Client: The target is a FeoA family protein from Dethiosulfovibrio.

Target sequence: MQNSRSMSICPSGTKGLVLVIDGGNCMRNRLADMGVFPGALVEVLRNEGGPVLLKVGSGRLALGRQMAERIMIA

Starting antibody Fv, each chain numbered sequentially: VH: EVQLVQSGAEVKKPGESLRISCKGSGYTFTSSLIEWVRQMPGKGLEWMGDINLASSSITYSPSFQGHVTISADKSISTAYLQWSSLKASDTAMYYCARLHVRDFIAFDYWGQGTLVTVSS VL: DIVMTQTPLSLPVTPGEPASISCKSSQSLLLIGEGKELLTWYLQKPGQSPQLLIYWASKRASGVPDRFSGSGSGTDFTLKISRVEAEDVGVYYCQNFLRTPLTFGQGTKLEIK

Consultant: Every structure and binding outcome here is computed rather than measured.

Client: Heavy-chain N52 rests against the target's L45 and hydrogen-bonds to its backbone. With N52D, would binding get stronger?

Consultant: Yes, it is predicted to. D52 trades L45 for a salt bridge with the target's R46, whose hydrogen bonds now extend to the heavy-chain T30 and S32 backbones. Pairing that positive charge probably outweighs losing the links from heavy-chain E35 and S55 to the target's R60 and E43. The change is carried forward.

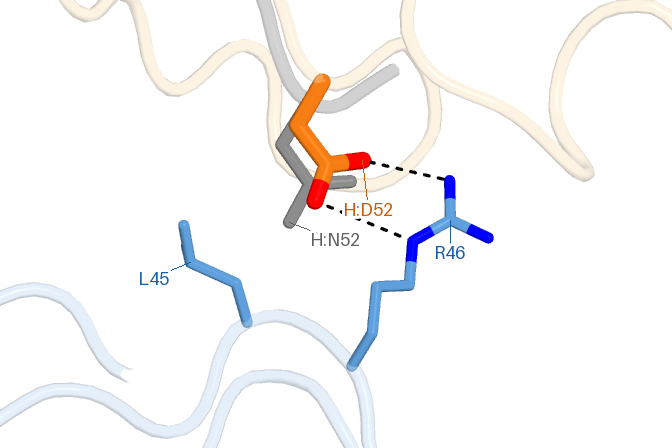
Heavy-chain N52D beside the target's L45 and R46, with the old side chain gray, the new one orange and target residues blue. These views use one predicted model apiece and draw its polar contacts as dashes; the text goes by what most predictions agree on, which may be fewer bonds.

Client: Light-chain L98 shares a backbone hydrogen bond with the target's A62. Would L98G lose grip?

Consultant: Yes, the modelled grip loosens. The bond survives, so the contacts don't explain it; glycine may leave the loop too flexible.

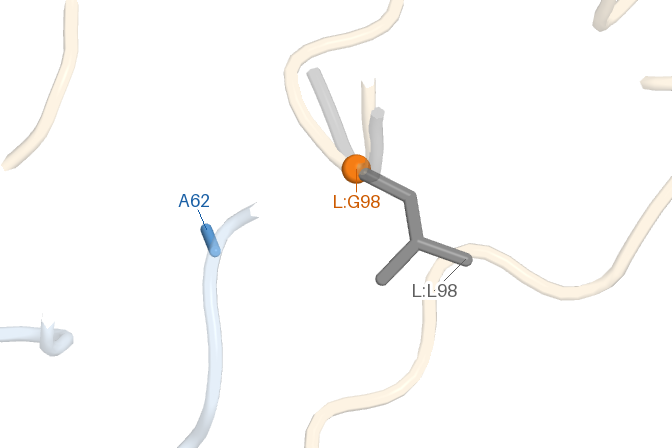
Light-chain L98G with the target's A62.

Client: How would heavy-chain S31Y/S57I with light-chain G33S affect the bound state? S31's backbone bonds to the target's R46, S57 grazes its E43, L45 and K55, and G33 brushes its Q66.

Consultant: It is predicted to be greatly destabilised. Y31 keeps the bond, while I57 and S33 settle against the target's K55 and Q66. These added contacts don't account for the drop, and no single change can be blamed.

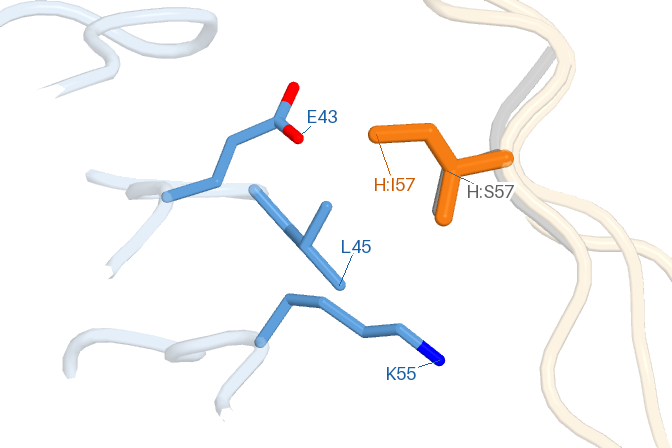
Heavy-chain S57I among the target's E43, L45 and K55.

Client: Heavy-chain I105 leans on the target's P51. What would you anticipate from I105V?

Consultant: Essentially no change in predicted binding. The shorter valine only skims the target's P51 and L53, suggesting that isoleucine's contact contributes little. I105 stays.

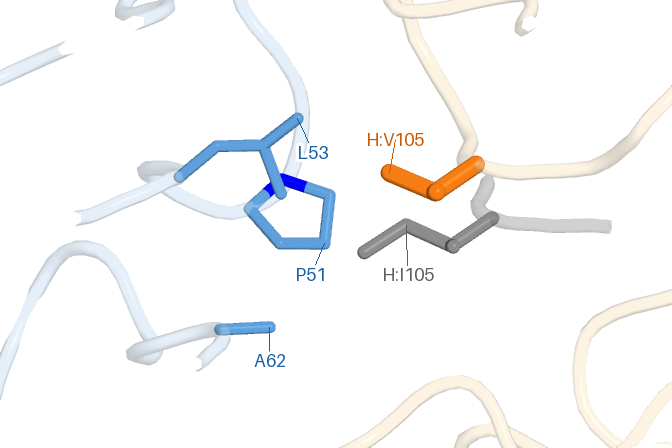
Heavy-chain I105V near the target's P51, L53 and A62.

Client: Is heavy-chain D52H with light-chain L30F/L102E favourable? D52 pairs with the target's R46, L30 has no lasting contact, and L102 just reaches the target's R60.

Consultant: No, the prediction is strongly unfavourable. H52 touches the target's L45 and R46, but the salt bridge and the heavy-chain T30 and S32 bonds vanish. F30 finds no steady partner. Light-chain E102 and heavy-chain E35 pair with R60, which apparently cannot compensate, though the changes aren't separated.

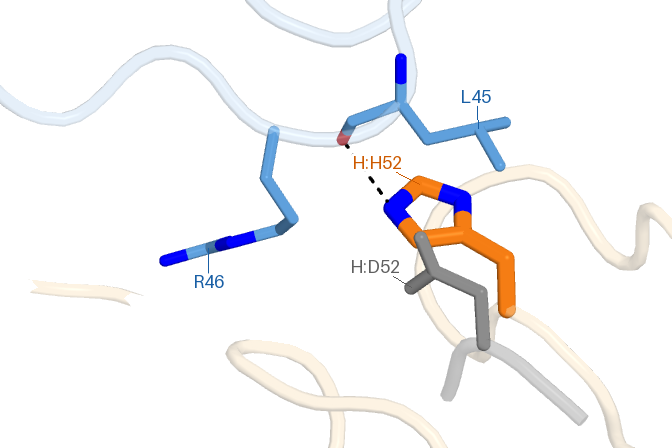
Heavy-chain D52H beside the target's L45 and R46.

Client: Would heavy-chain D50L/S55Q with light-chain R99S strengthen binding? D50 forms a salt bridge with the target's R60, S55 brushes its E43 and L45, and R99 lies against its M34 and L61.

Consultant: No, binding is expected to weaken sharply. The complex has no reliable modelled arrangement, so new contacts can't be read. Removing an acidic partner of R60 is one plausible cause, and shortening R99 another.

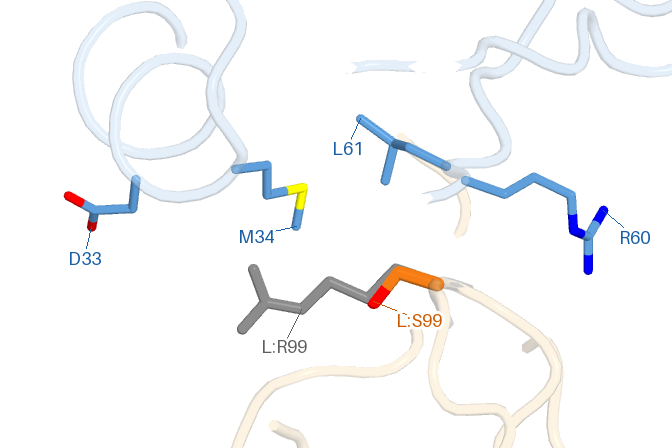
Light-chain R99S with the target's D33, M34, R60 and L61.

Client: Would heavy-chain S31E/L99E with light-chain L31F lose grip? S31's backbone binds the target's R46, L99 grazes its L53 and R60, and L31 nestles among its P51, A62, L63 and G64.

Consultant: Yes, the predicted grip loosens greatly. E31 and F31 keep the old contacts, and heavy-chain E99 and E35 pair with R60. However, heavy-chain L33 and R102 lose the target's R46 and G50. Crowding acids around R60 might cost more than it returns, but any of the changes could be responsible.

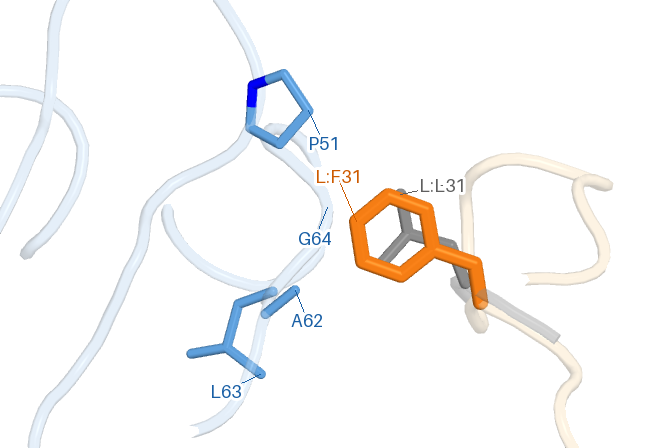
Light-chain L31F against the target's P51, A62, L63 and G64.

Client: Back at light-chain L98, with its backbone bond to the target's A62, what does L98I do to the bound state?

Consultant: It is essentially unaltered in the prediction, so L98 stays. The bond persists. Since isoleucine is tolerated and glycine is not, a substantial side chain may help hold the loop's shape.

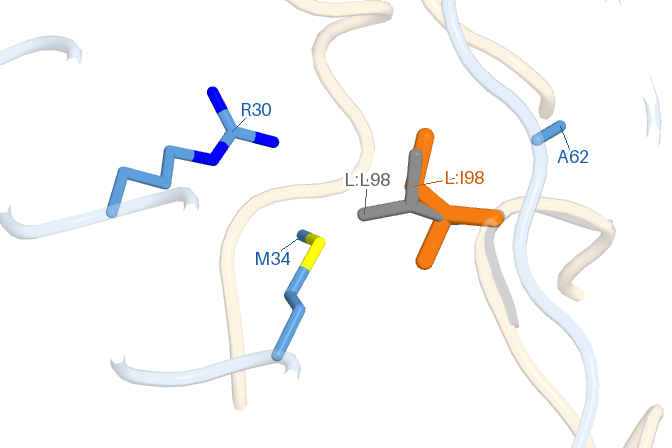
Light-chain L98I near the target's R30, M34 and A62.

Client: What would you expect from heavy-chain T59S with light-chain S28P/L98S? T59 hydrogen-bonds to the target's K55 and touches its G59, S28 has no stable partner, and L98 has that backbone bond.

Consultant: A decline in predicted binding. S59 gives up both contacts and only skims the target's S58 and R60, while heavy-chain L33 leaves R46. P28 makes no steady contact, and S98 keeps the bond. Either serine could be costly.

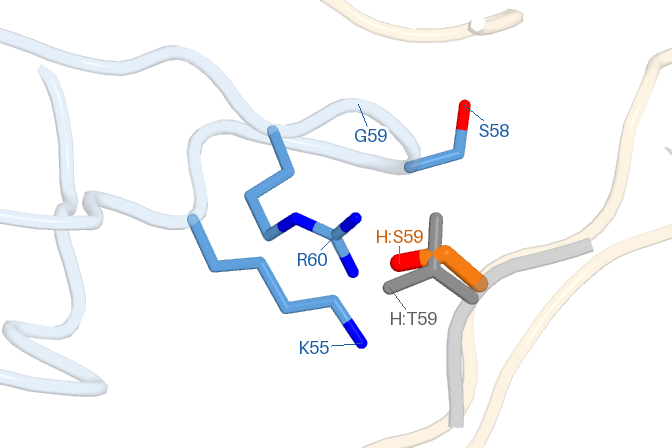
Heavy-chain T59S with the target's K55, S58, G59 and R60.

Client: Is light-chain L31D/I32V/L98P favourable? L31 covers the target's P51 and A62 to G64, I32 meets its R30 and M67, and L98 bonds to its A62.

Consultant: No, it is computed to be unfavourable. D31 exchanges its packing for a hydrogen bond to the G64 backbone, V32 retains only M67, and P98 keeps its bond. Reduced nonpolar coverage is a likely contributor.

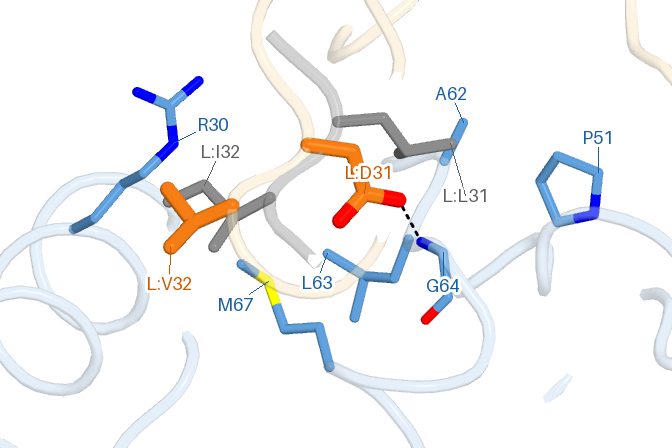
Light-chain L31D/I32V with the target's R30, P51, A62, L63, G64 and M67.

Client: Would heavy-chain T59S alone, changing the residue that contacts the target's K55 and G59, give stronger binding?

Consultant: No, predicted binding weakens instead. Both contacts disappear again, so this change is costly by itself. Serine also has a hydroxyl, but threonine's methyl probably supplies packing and aims that hydroxyl at K55.

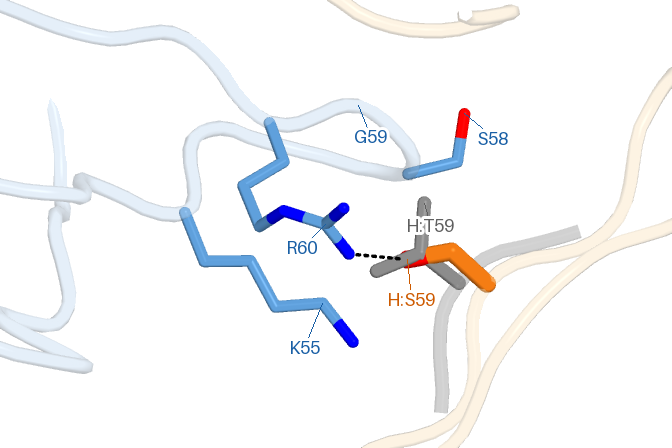
Heavy-chain T59S near the target's K55, S58, G59 and R60.

Client: Would heavy-chain S31D/T59V with light-chain L31S lose grip? The old residues contact the target's R46, its K55 and G59, and its patch around A62, respectively.

Consultant: Yes, the modelled grip loosens. D31 keeps the backbone bond. V59 touches G59 but has no hydroxyl for K55, which bonds to heavy-chain S57 instead. Light-chain S31 only brushes the target's R30 and G64. The missing hydroxyl and the lost leucine packing may both matter.

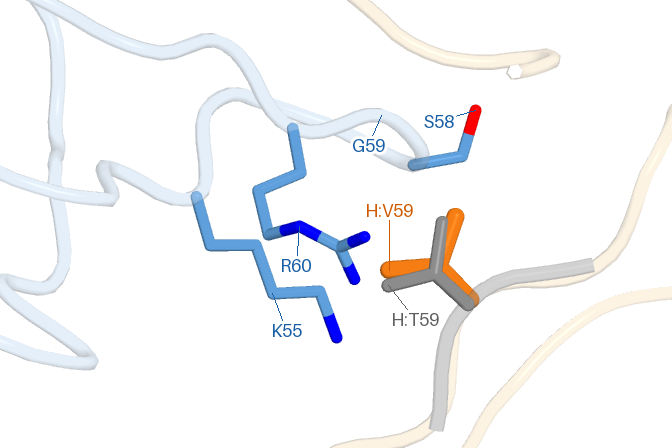
Heavy-chain T59V with the target's K55, S58, G59 and R60.

Client: How would heavy-chain L33D/D52Q with light-chain I32D affect the bound state? L33 leans on the target's R46, D52 pairs with it, and I32 touches the target's R30 and M67.

Consultant: The prediction has it destabilised. D33 takes over the R46 salt bridge, Q52 rests on the target's L45, and D32 pairs with R30 while still touching M67. Heavy-chain T59 loses its bond to K55. Stripping water from acids placed at formerly nonpolar contacts may cost more than their salt bridges repay.

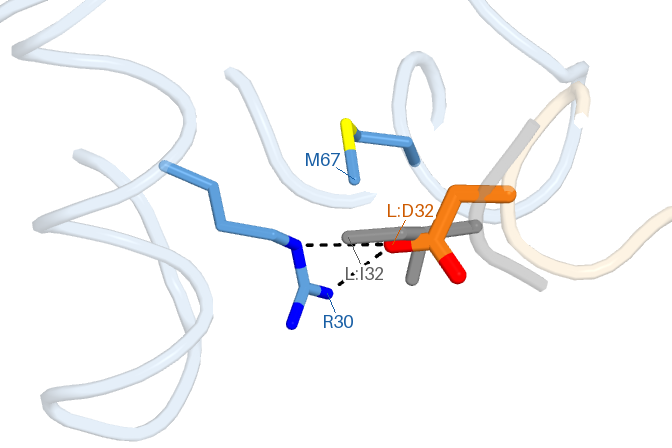
Light-chain I32D beside the target's R30 and M67.

Client: What do you anticipate from heavy-chain A54L/D103G with light-chain I32L? A54 grazes the target's R46, D103 has no persistent contact, and I32 sits against the target's R30 and M67.

Consultant: A predicted improvement, making this the best design so far. L54 packs against the target's S12 and R46, and G103 makes a backbone bond with its E48. L32 reaches the target's M34, L63 and M67 and bonds to the G64 backbone, although heavy-chain R102 and light-chain E34 each lose a bond. Fuller packing and removing an acid near E48 could both help; the credit can't be divided.

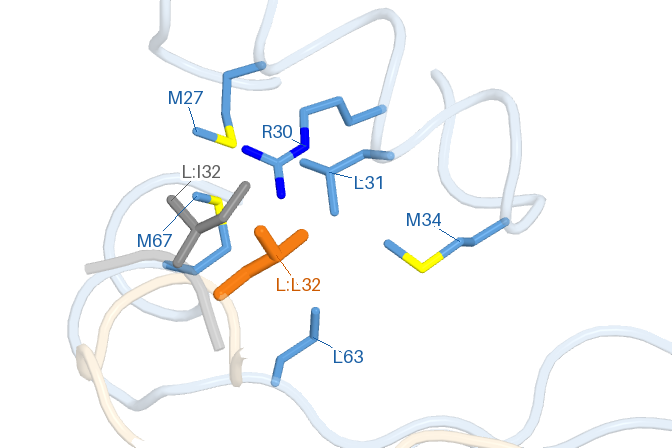
Light-chain I32L among the target's M27, R30, L31, M34, L63 and M67.

Client: Is light-chain L31Q favourable, given that the leucine covers the target's P51, A62, L63 and G64?

Consultant: It is predicted to be neutral, so L31 stays. Glutamine still lies against L63 and G64 and hydrogen-bonds to the G64 backbone, while light-chain L38 picks up A62. Such gains seem to offset the lost contacts, so a polar residue can serve here.

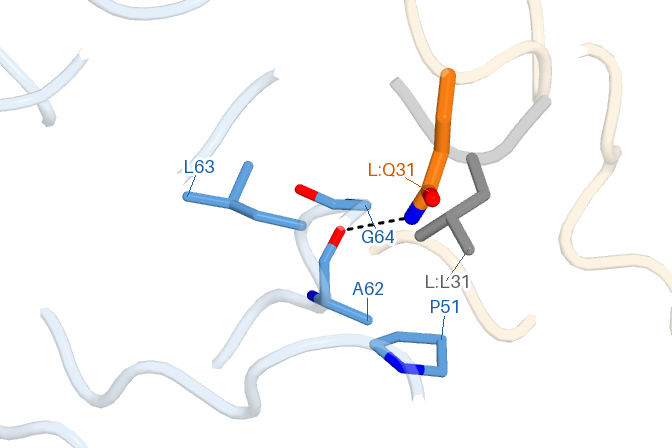
Light-chain L31Q against the target's P51, A62, L63 and G64.

Client: Would heavy-chain R102K/I105L with light-chain F97L bind more strongly? R102 skims the target's E48, I105 now rests on its L53, and F97 brushes its A62.

Consultant: Yes, stronger binding is predicted, and all three are carried forward. K102 and L97 remain marginal contacts, but L105 spans the target's P51 and L53, and light-chain W56 also meets P51. Better coverage of this nonpolar patch is the likeliest reason, though no variant isolates I105L.

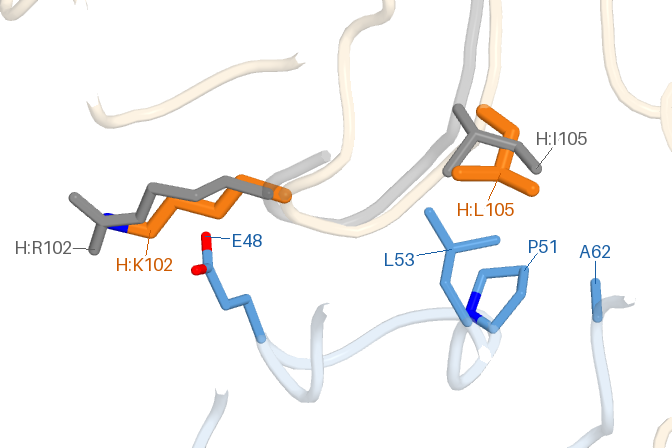
Heavy-chain R102K/I105L with the target's E48, P51, L53 and A62.

Client: Would heavy-chain T30D with light-chain L31Y/L32F lose grip? T30's backbone binds the target's R46, L31 covers its patch around A62, and L32 contacts its R30, M34, L63, G64 and M67.

Consultant: Yes, the computed grip loosens. D30 keeps the bond, but Y31 loses A62, F32 trades M34 for the target's L31, and light-chain W56 leaves P51. Two neighbouring rings may fit less snugly than leucines, although T30D could contribute.

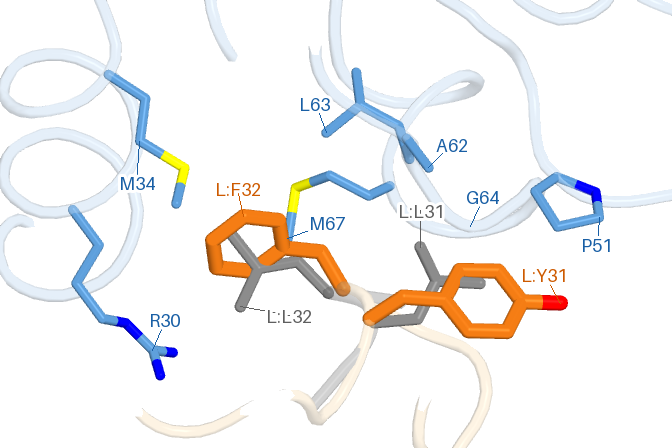
Light-chain L31Y/L32F with the target's R30, M34, P51, A62, L63, G64 and M67.

Client: Light-chain R99 lies against the target's L61. How would R99M affect the bound state?

Consultant: It is predicted to be about the same, so R99 stays. Methionine touches the target's M34 and L61, suggesting that a long side chain for packing matters more here than charge.

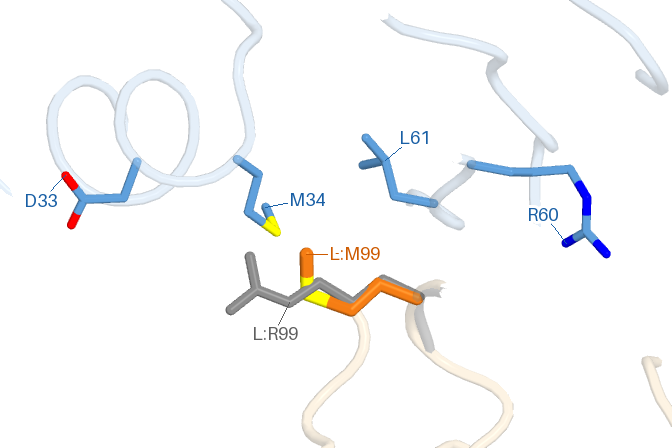
Light-chain R99M near the target's D33, M34, R60 and L61.

Client: Which design is best overall, and what does this target want?

Consultant: The best carries heavy-chain N52D/A54L/R102K/D103G/I105L and light-chain I32L/F97L. Its interface is confidently modelled, and its predicted binding is far better than the start's.

Final sequence: VH: EVQLVQSGAEVKKPGESLRISCKGSGYTFTSSLIEWVRQMPGKGLEWMGDIDLLSSSITYSPSFQGHVTISADKSISTAYLQWSSLKASDTAMYYCARLHVKGFLAFDYWGQGTLVTVSS VL: DIVMTQTPLSLPVTPGEPASISCKSSQSLLLLGEGKELLTWYLQKPGQSPQLLIYWASKRASGVPDRFSGSGSGTDFTLKISRVEAEDVGVYYCQNLLRTPLTFGQGTKLEIK

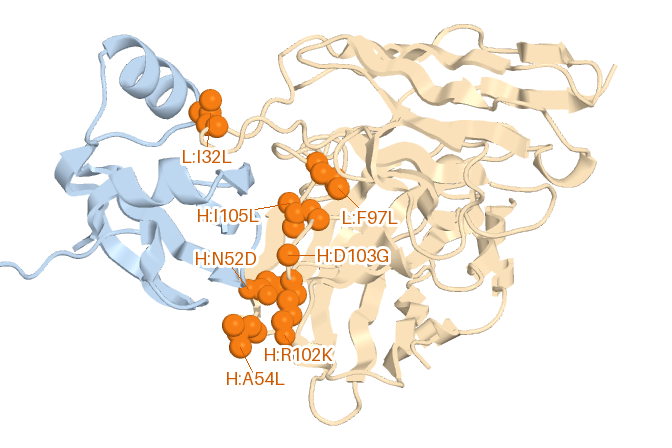
The final complex, with the target pale blue, the binder pale orange and side chains that differ from the start as orange spheres.

Consultant: The predictions favour well-placed acids for two target arginines: heavy-chain D52 for R46, supported by the backbone of heavy-chain residues 30 to 32, and heavy-chain E35 and D50 for R60. They also favour threonine at heavy-chain 59, offering a hydroxyl to the target's K55 and packing to its G59.

Leucines suit the nonpolar surfaces: heavy-chain 105 on the target's P51 and L53, light-chain 31 around its A62, and light-chain 32 by its M34, L63 and M67. Leucine at heavy-chain 54 and glycine at heavy-chain 103 accompany a gain too, though always with other changes. Light-chain 98 and 100 bind the target's backbone, with leucine or isoleucine preferred at 98. Light-chain 31 tolerates glutamine, and light-chain 99 takes arginine or methionine.

The predictions argue against serine at heavy-chain 59 and glycine at light-chain 98. Less certainly, since the changes come in groups, they discourage replacing heavy-chain D50 or D52, adding more acids around the target's arginines, and putting small or aromatic side chains at light-chain 31 and 32.